User: The target is conserved oligomeric Golgi complex subunit 6, from Tylenchina.

Target sequence: MLNCLNAIKSVIILYQYTDTKLEMIKAQIDANEDVLVSEQASLILTKTGLVEIYTKCLAHQPNQGPLSKISGMEAERISSAVSLFNAFLERPDGYQCNQVAKISSTRIRESIQVRTMDNVIRAYNVILTKIKNPDNLYPEVNMKTVEEIKEILK

Starting minibinder sequence: QLAELMEQFQKYMQSLDQNYKQGIEEFKESILESDSMSEDEKPSEVKVFEIFMKEQHQQKKKRLKKRFKKILDEFLEAEEEEDDDDDDDD

All structures and binding effects discussed here are predicted rather than measured.

Binder Gln56, in helix 2, touches target Asp34 and Val37 and hydrogen-bonds to Ser38, Arg115 and the Asp34 backbone. Is the Gln56 to Arg candidate predicted to be the better binder?

Reply: Yes, predicted better, and it becomes the baseline. Arg56 forms salt bridges with target Asp30 and Asp34, and binder Lys60 now reaches Asp30 too. Positive charge probably suits this acidic patch enough to offset the lost hydrogen bonds and the nearby target Arg115.

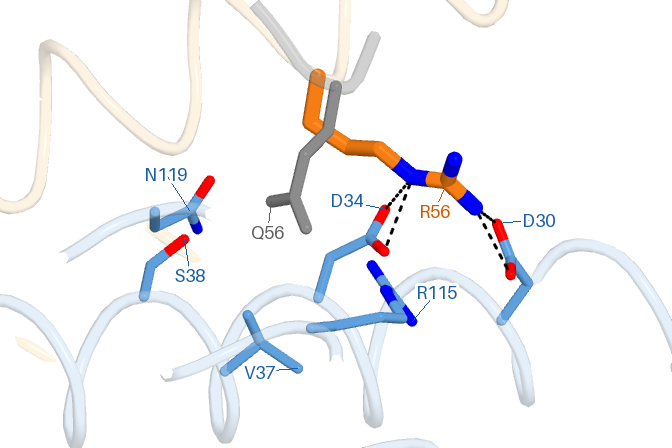
Gln56 to Arg near target Asp30, Asp34 and Arg115, with the old side chain gray, the new one orange and target residues blue. Dashes in these pictures mark polar contacts in a single prediction; a bond that most other predictions lack is treated as absent in the text.

User: Binder Gln8, in helix 1, contacts target Tyr17 and Thr20, while Met53, in helix 2, lies against Asp34, Val35 and Ser38. Do Gln8 to Asn and Met53 to Glu together reduce affinity?

Reply: Yes, predicted affinity falls sharply. The pose shifts, Asn8 has no stable contact, and Glu53 keeps only target Ser38, now with a hydrogen bond. A negative charge beside Asp34 may be unfavorable, though either replacement could be responsible.

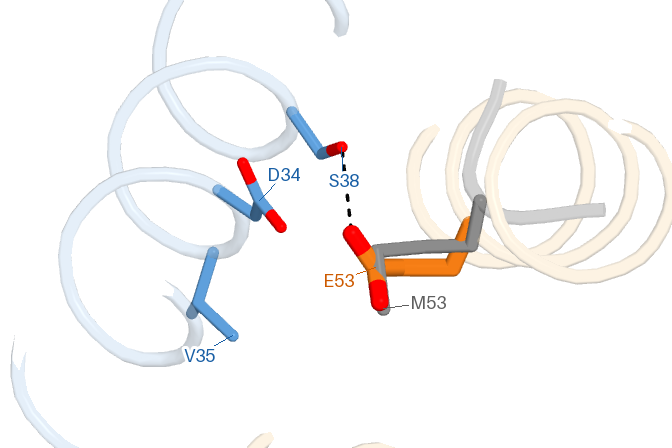
Met53 to Glu, with target Asp34, Val35 and Ser38.

User: Binder Ile71, in helix 2, has no steady target contact. Can I order Ile71 to Val without worrying about losing binding?

Reply: Yes, predicted binding holds steady. Val71 meets target Tyr17, while binder Arg67 loses a salt bridge to Glu23, perhaps an even trade. The baseline keeps Ile71.

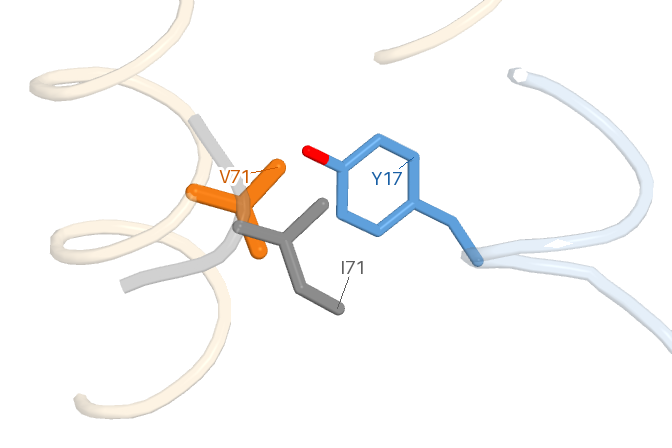
Ile71 to Val, with target Tyr17.

User: Binder Glu4, in helix 1, has no lasting contact, and Ser44, in helix 2, rests on target Val51. With Glu4 to Val and Ser44 to Tyr, would you call the binder stronger or weaker?

Reply: Much weaker, by prediction. No reliable bound arrangement emerges, so there are no new contacts to interpret. Tyrosine may be too bulky for the space beside target Val51, but this pair cannot establish that.

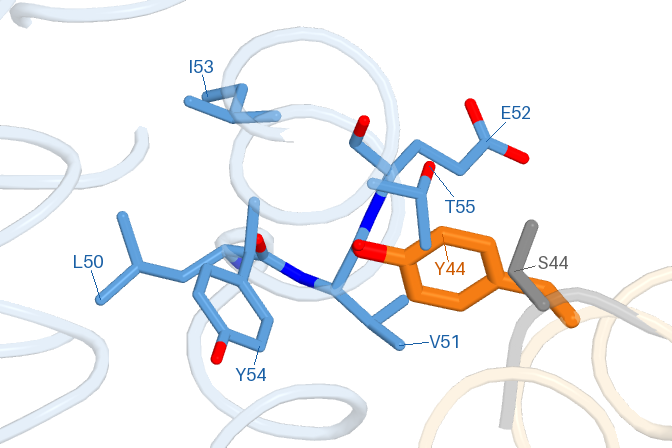
Ser44 to Tyr near target Val51, Tyr54 and Thr55, with the candidate overlaid on the baseline pose.

User: Neither binder Leu5, in helix 1, nor Ala78, in helix 2, consistently touches the target. Should I expect Leu5 to His with Ala78 to Ile to leave binding intact, or change it?

Reply: Expect it to stay intact. Neither new side chain engages the target, which probably explains the lack of effect. Neither is carried forward.

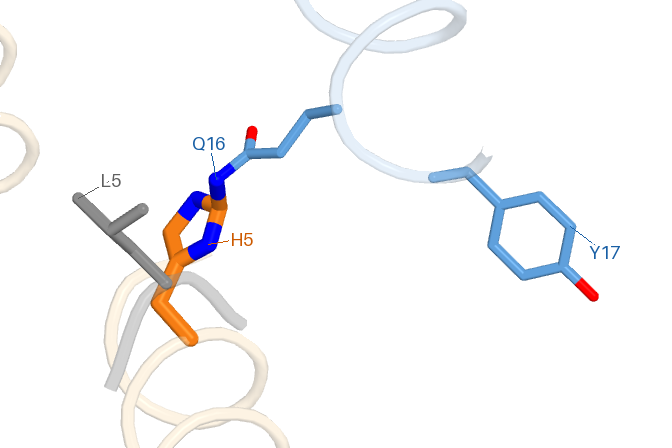
Leu5 to His, with target Gln16 and Tyr17.

User: Binder Glu4 still lacks a steady partner. Is Glu4 to Ala predicted to give a better binder?

Reply: No, predicted comparable, and the baseline stays. Ala4 touches target Tyr17, but a methyl group at the edge of the interface likely adds little.

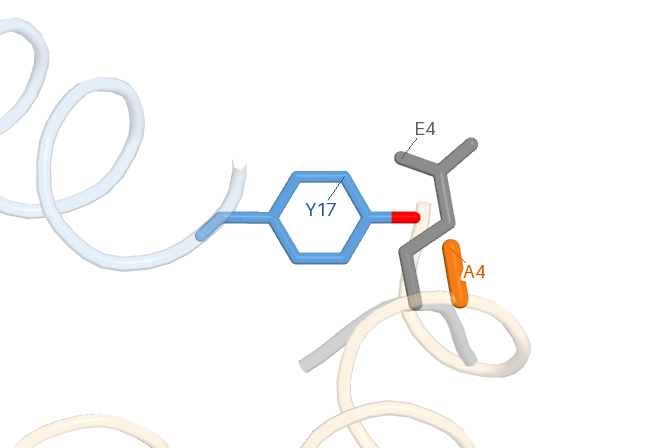
Glu4 to Ala, with target Tyr17.

User: Do Glu4 to Val and Leu5 to Trp, both at binder positions without stable contacts, reduce affinity?

Reply: No, predicted affinity seems steady, and neither is kept. Val4 finds no partner. Trp5 reaches target Leu14, while contacts with Thr20 and Glu23 disappear elsewhere, possibly canceling any gain. Since Val4 is tolerated here, Tyr44 is the likelier cause of the earlier large drop.

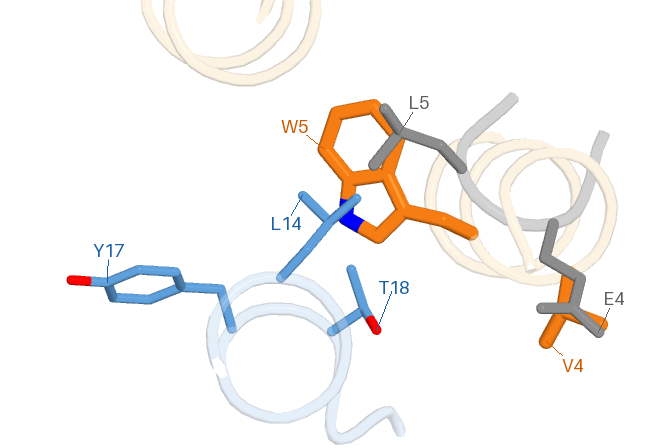
Leu5 to Trp and Glu4 to Val, with target Leu14, Tyr17 and Thr18.

User: Binder Lys11, in helix 1, lies against target Met24, and Lys47, in helix 2, against Thr55. Can I order Lys11 to Phe with Lys47 to His without losing binding?

Reply: Yes, binding is expected to hold. Each ring keeps its lysine's partner, suggesting that these contacts depend more on packing than on charge. The baseline retains the lysines.

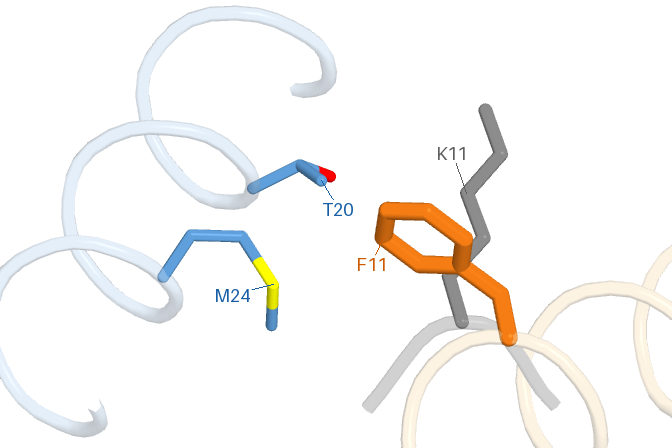
Lys11 to Phe, with target Thr20 and Met24.

User: Binder Phe49, in helix 2, covers target Val35, Ser38 and Glu39, and Lys11 touches Met24. Would Lys11 to Met with Phe49 to Leu make a stronger or weaker binder?

Reply: Far weaker, the predictions say. Met11 keeps target Met24 and adds Thr20, but Leu49 no longer reaches Val35. Since position 11 tolerated phenylalanine, the lost aromatic coverage at 49 is the likelier cause, though it is not tested alone.

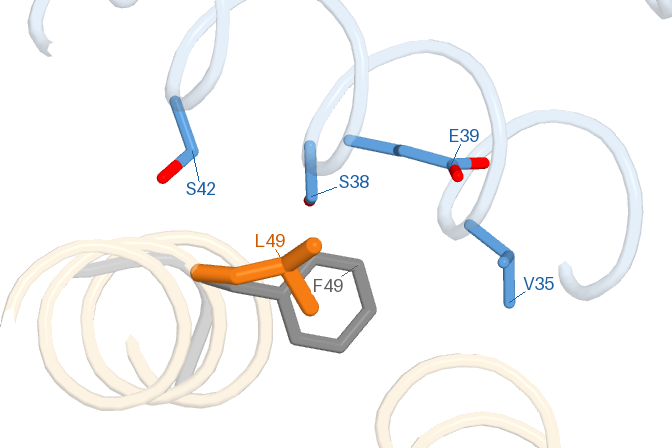
Phe49 to Leu, with target Val35, Ser38, Glu39 and Ser42.

User: Binder Glu55, in helix 2, forms a salt bridge with target Arg122. Should I expect Glu55 to Asp to change binding?

Reply: No, it is predicted to stay intact. The shorter Asp55 loses the bridge, and contacts with target Thr20 and Leu58 fade elsewhere. The bridge apparently contributes little, perhaps because water competes for both charges. Glu55 stays.

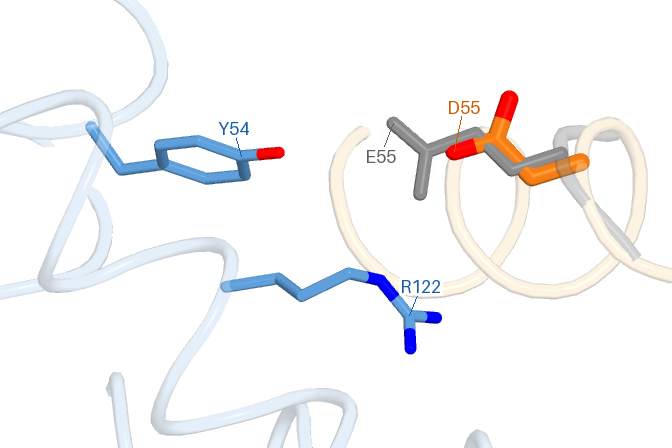
Glu55 to Asp, with target Tyr54 and Arg122.

User: Binder Gln1, at the chain's start, has no steady contact, while Tyr12, in helix 1, touches target Thr20, Glu23 and Met24. Is Gln1 to Leu with Tyr12 to Phe predicted to be better?

Reply: No, predicted worse. Leu1 meets target Ile13, and Phe12 keeps Met24 but trades Thr20 and Glu23 for Ala27. Other helix 1 contacts rearrange, with binder Asn19 leaving Ala31. The tyrosine hydroxyl may suit those polar neighbors, but the replacements' effects cannot be separated.

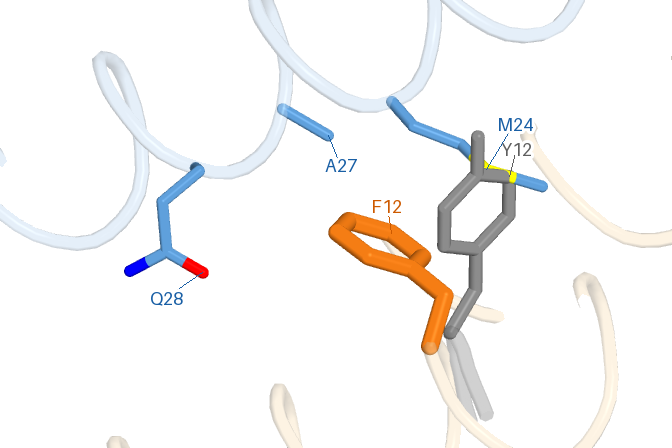
Tyr12 to Phe near target Met24, Ala27 and Gln28, with the old binder overlaid on the new pose.

User: Binder Asn19, in helix 1, touches target Ala31. Glu45, in helix 2, contacts Ser42 and hydrogen-bonds to Thr46. Do Asn19 to Leu and Glu45 to Arg reduce affinity?

Reply: No, predicted affinity increases, and both enter the baseline. Leu19 spreads across target Ala27, Gln28 and Ala31. Arg45 leaves Thr46, hydrogen-bonds to Ser42 and the Glu39 backbone, and lies against Leu43. Leucine plausibly suits the alanine-rich surface, and arginine offers long-reaching hydrogen-bond donors, but neither can take sole credit.

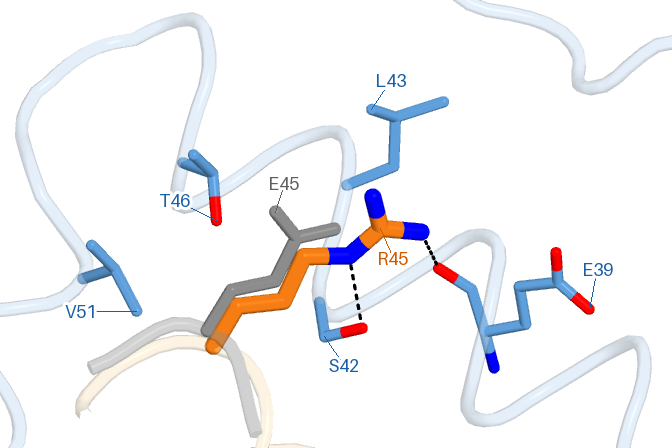
Glu45 to Arg, with target Glu39, Ser42, Leu43 and Thr46.

User: In helix 1 of this baseline, Gln8 grazes target Thr18 and Ser15 touches Met24. Can I order Gln8 to Phe with Ser15 to Phe without losing binding?

Reply: Yes, predicted binding is about the same. Phe8 lies on target Thr20 and Glu23, and Phe15 on Met24 and Ala27. The added contact brings no clear gain, so neither is kept.

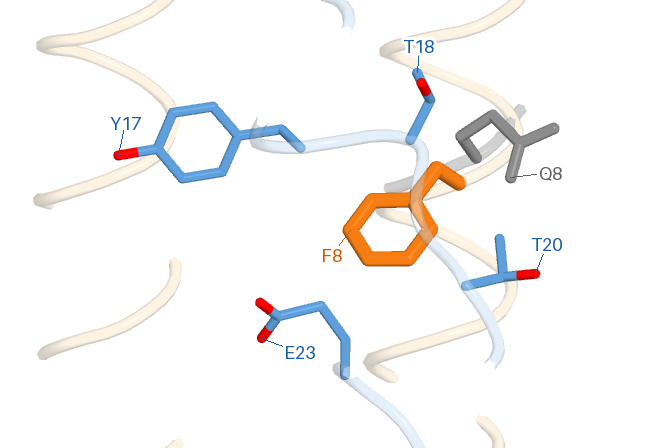
Gln8 to Phe, with target Tyr17, Thr18, Thr20 and Glu23.

User: Binder Glu82, near the acidic tail, has no stable contact. Would Glu82 to Ala make a stronger or weaker binder?

Reply: Neither; it is predicted comparable. Ala82 only brushes target Asn3, probably too lightly to matter. The baseline stands.

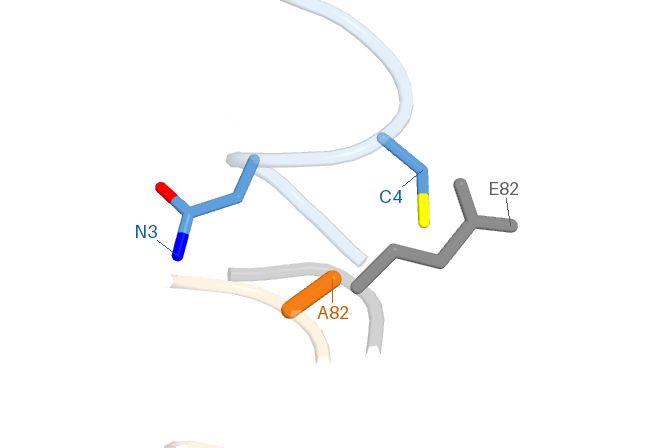
Glu82 to Ala near target Asn3 and Cys4, with the old binder overlaid on the new pose.

User: Binder Gln8 only skims target Thr18. Should I expect Gln8 to Phe alone to leave binding intact, or change it?

Reply: Expect it intact, with no change of baseline. The ring now meets target Tyr17 and Glu23. Its partners vary between candidates, suggesting it has no well-defined pocket.

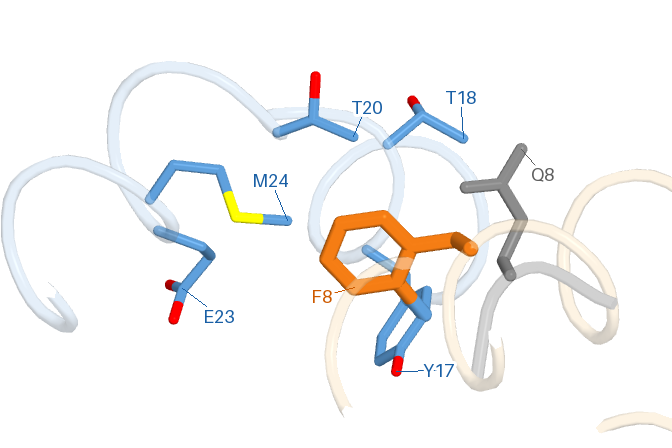
Gln8 to Phe, with target Tyr17, Thr18, Glu23 and Met24.

User: Binder Ser15 rests against target Met24. Is Ser15 to Phe alone predicted to be better?

Reply: No, predicted comparable, so Ser15 stays. Phe15 covers target Met24 and Ala27, but the pose shifts and binder Tyr12 loses Met24. The ring may simply substitute one contact for another.

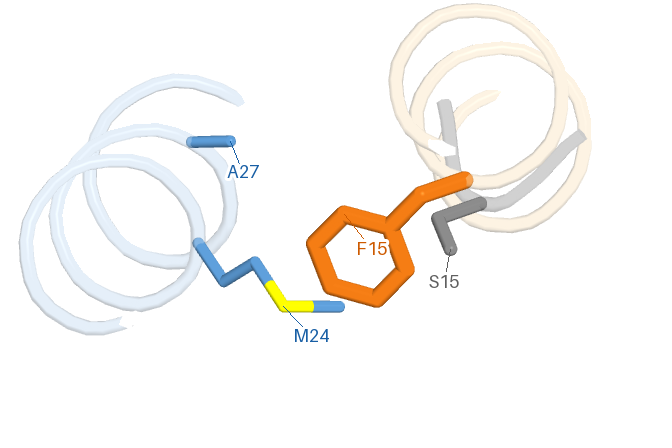
Ser15 to Phe, with target Met24 and Ala27.

User: Which design is best overall, and what does this target want from a binder?

Reply: The best carries Gln56 to Arg, Asn19 to Leu and Glu45 to Arg. It is predicted to bind far better than the start, with a confidently modeled interface.

Final sequence: QLAELMEQFQKYMQSLDQLYKQGIEEFKESILESDSMSEDEKPSRVKVFEIFMKERHQQKKKRLKKRFKKILDEFLEAEEEEDDDDDDDD

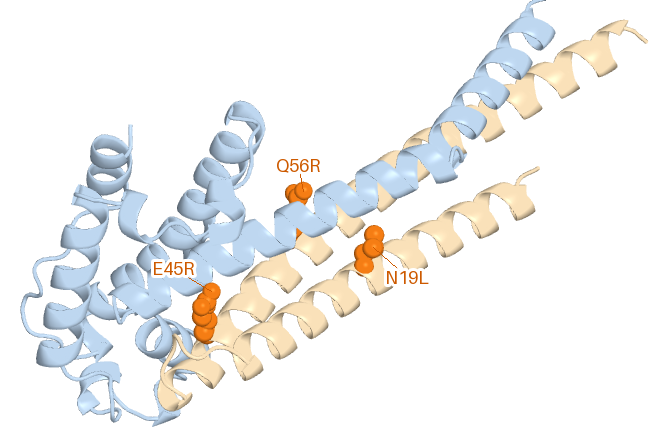
The final complex, with the target pale blue, the binder pale orange and side chains that differ from the start as orange spheres.

The predictions favor an interface built mainly on binder helix 2. Positive side chains at 56 and 60 pair with target Asp30 and Asp34. Beside them, Phe49 and Met53 cover Val35 and Ser38, while the unvaried Val48 and Phe52 extend the nonpolar face toward Tyr54 and Leu45. Arginine at 45, bonding to target Ser42 and the Glu39 backbone, is favored together with leucine at 19 in helix 1, over Ala27 and Ala31.

Extra nonpolar contact from binder positions 4, 5, 8 and 15 brings no predicted gain, and the salt bridge from 55 appears dispensable. Judging from paired replacements, the predictions favor keeping Tyr12 and avoiding bulk at 44, a smaller side chain at 49 and negative charge at 53.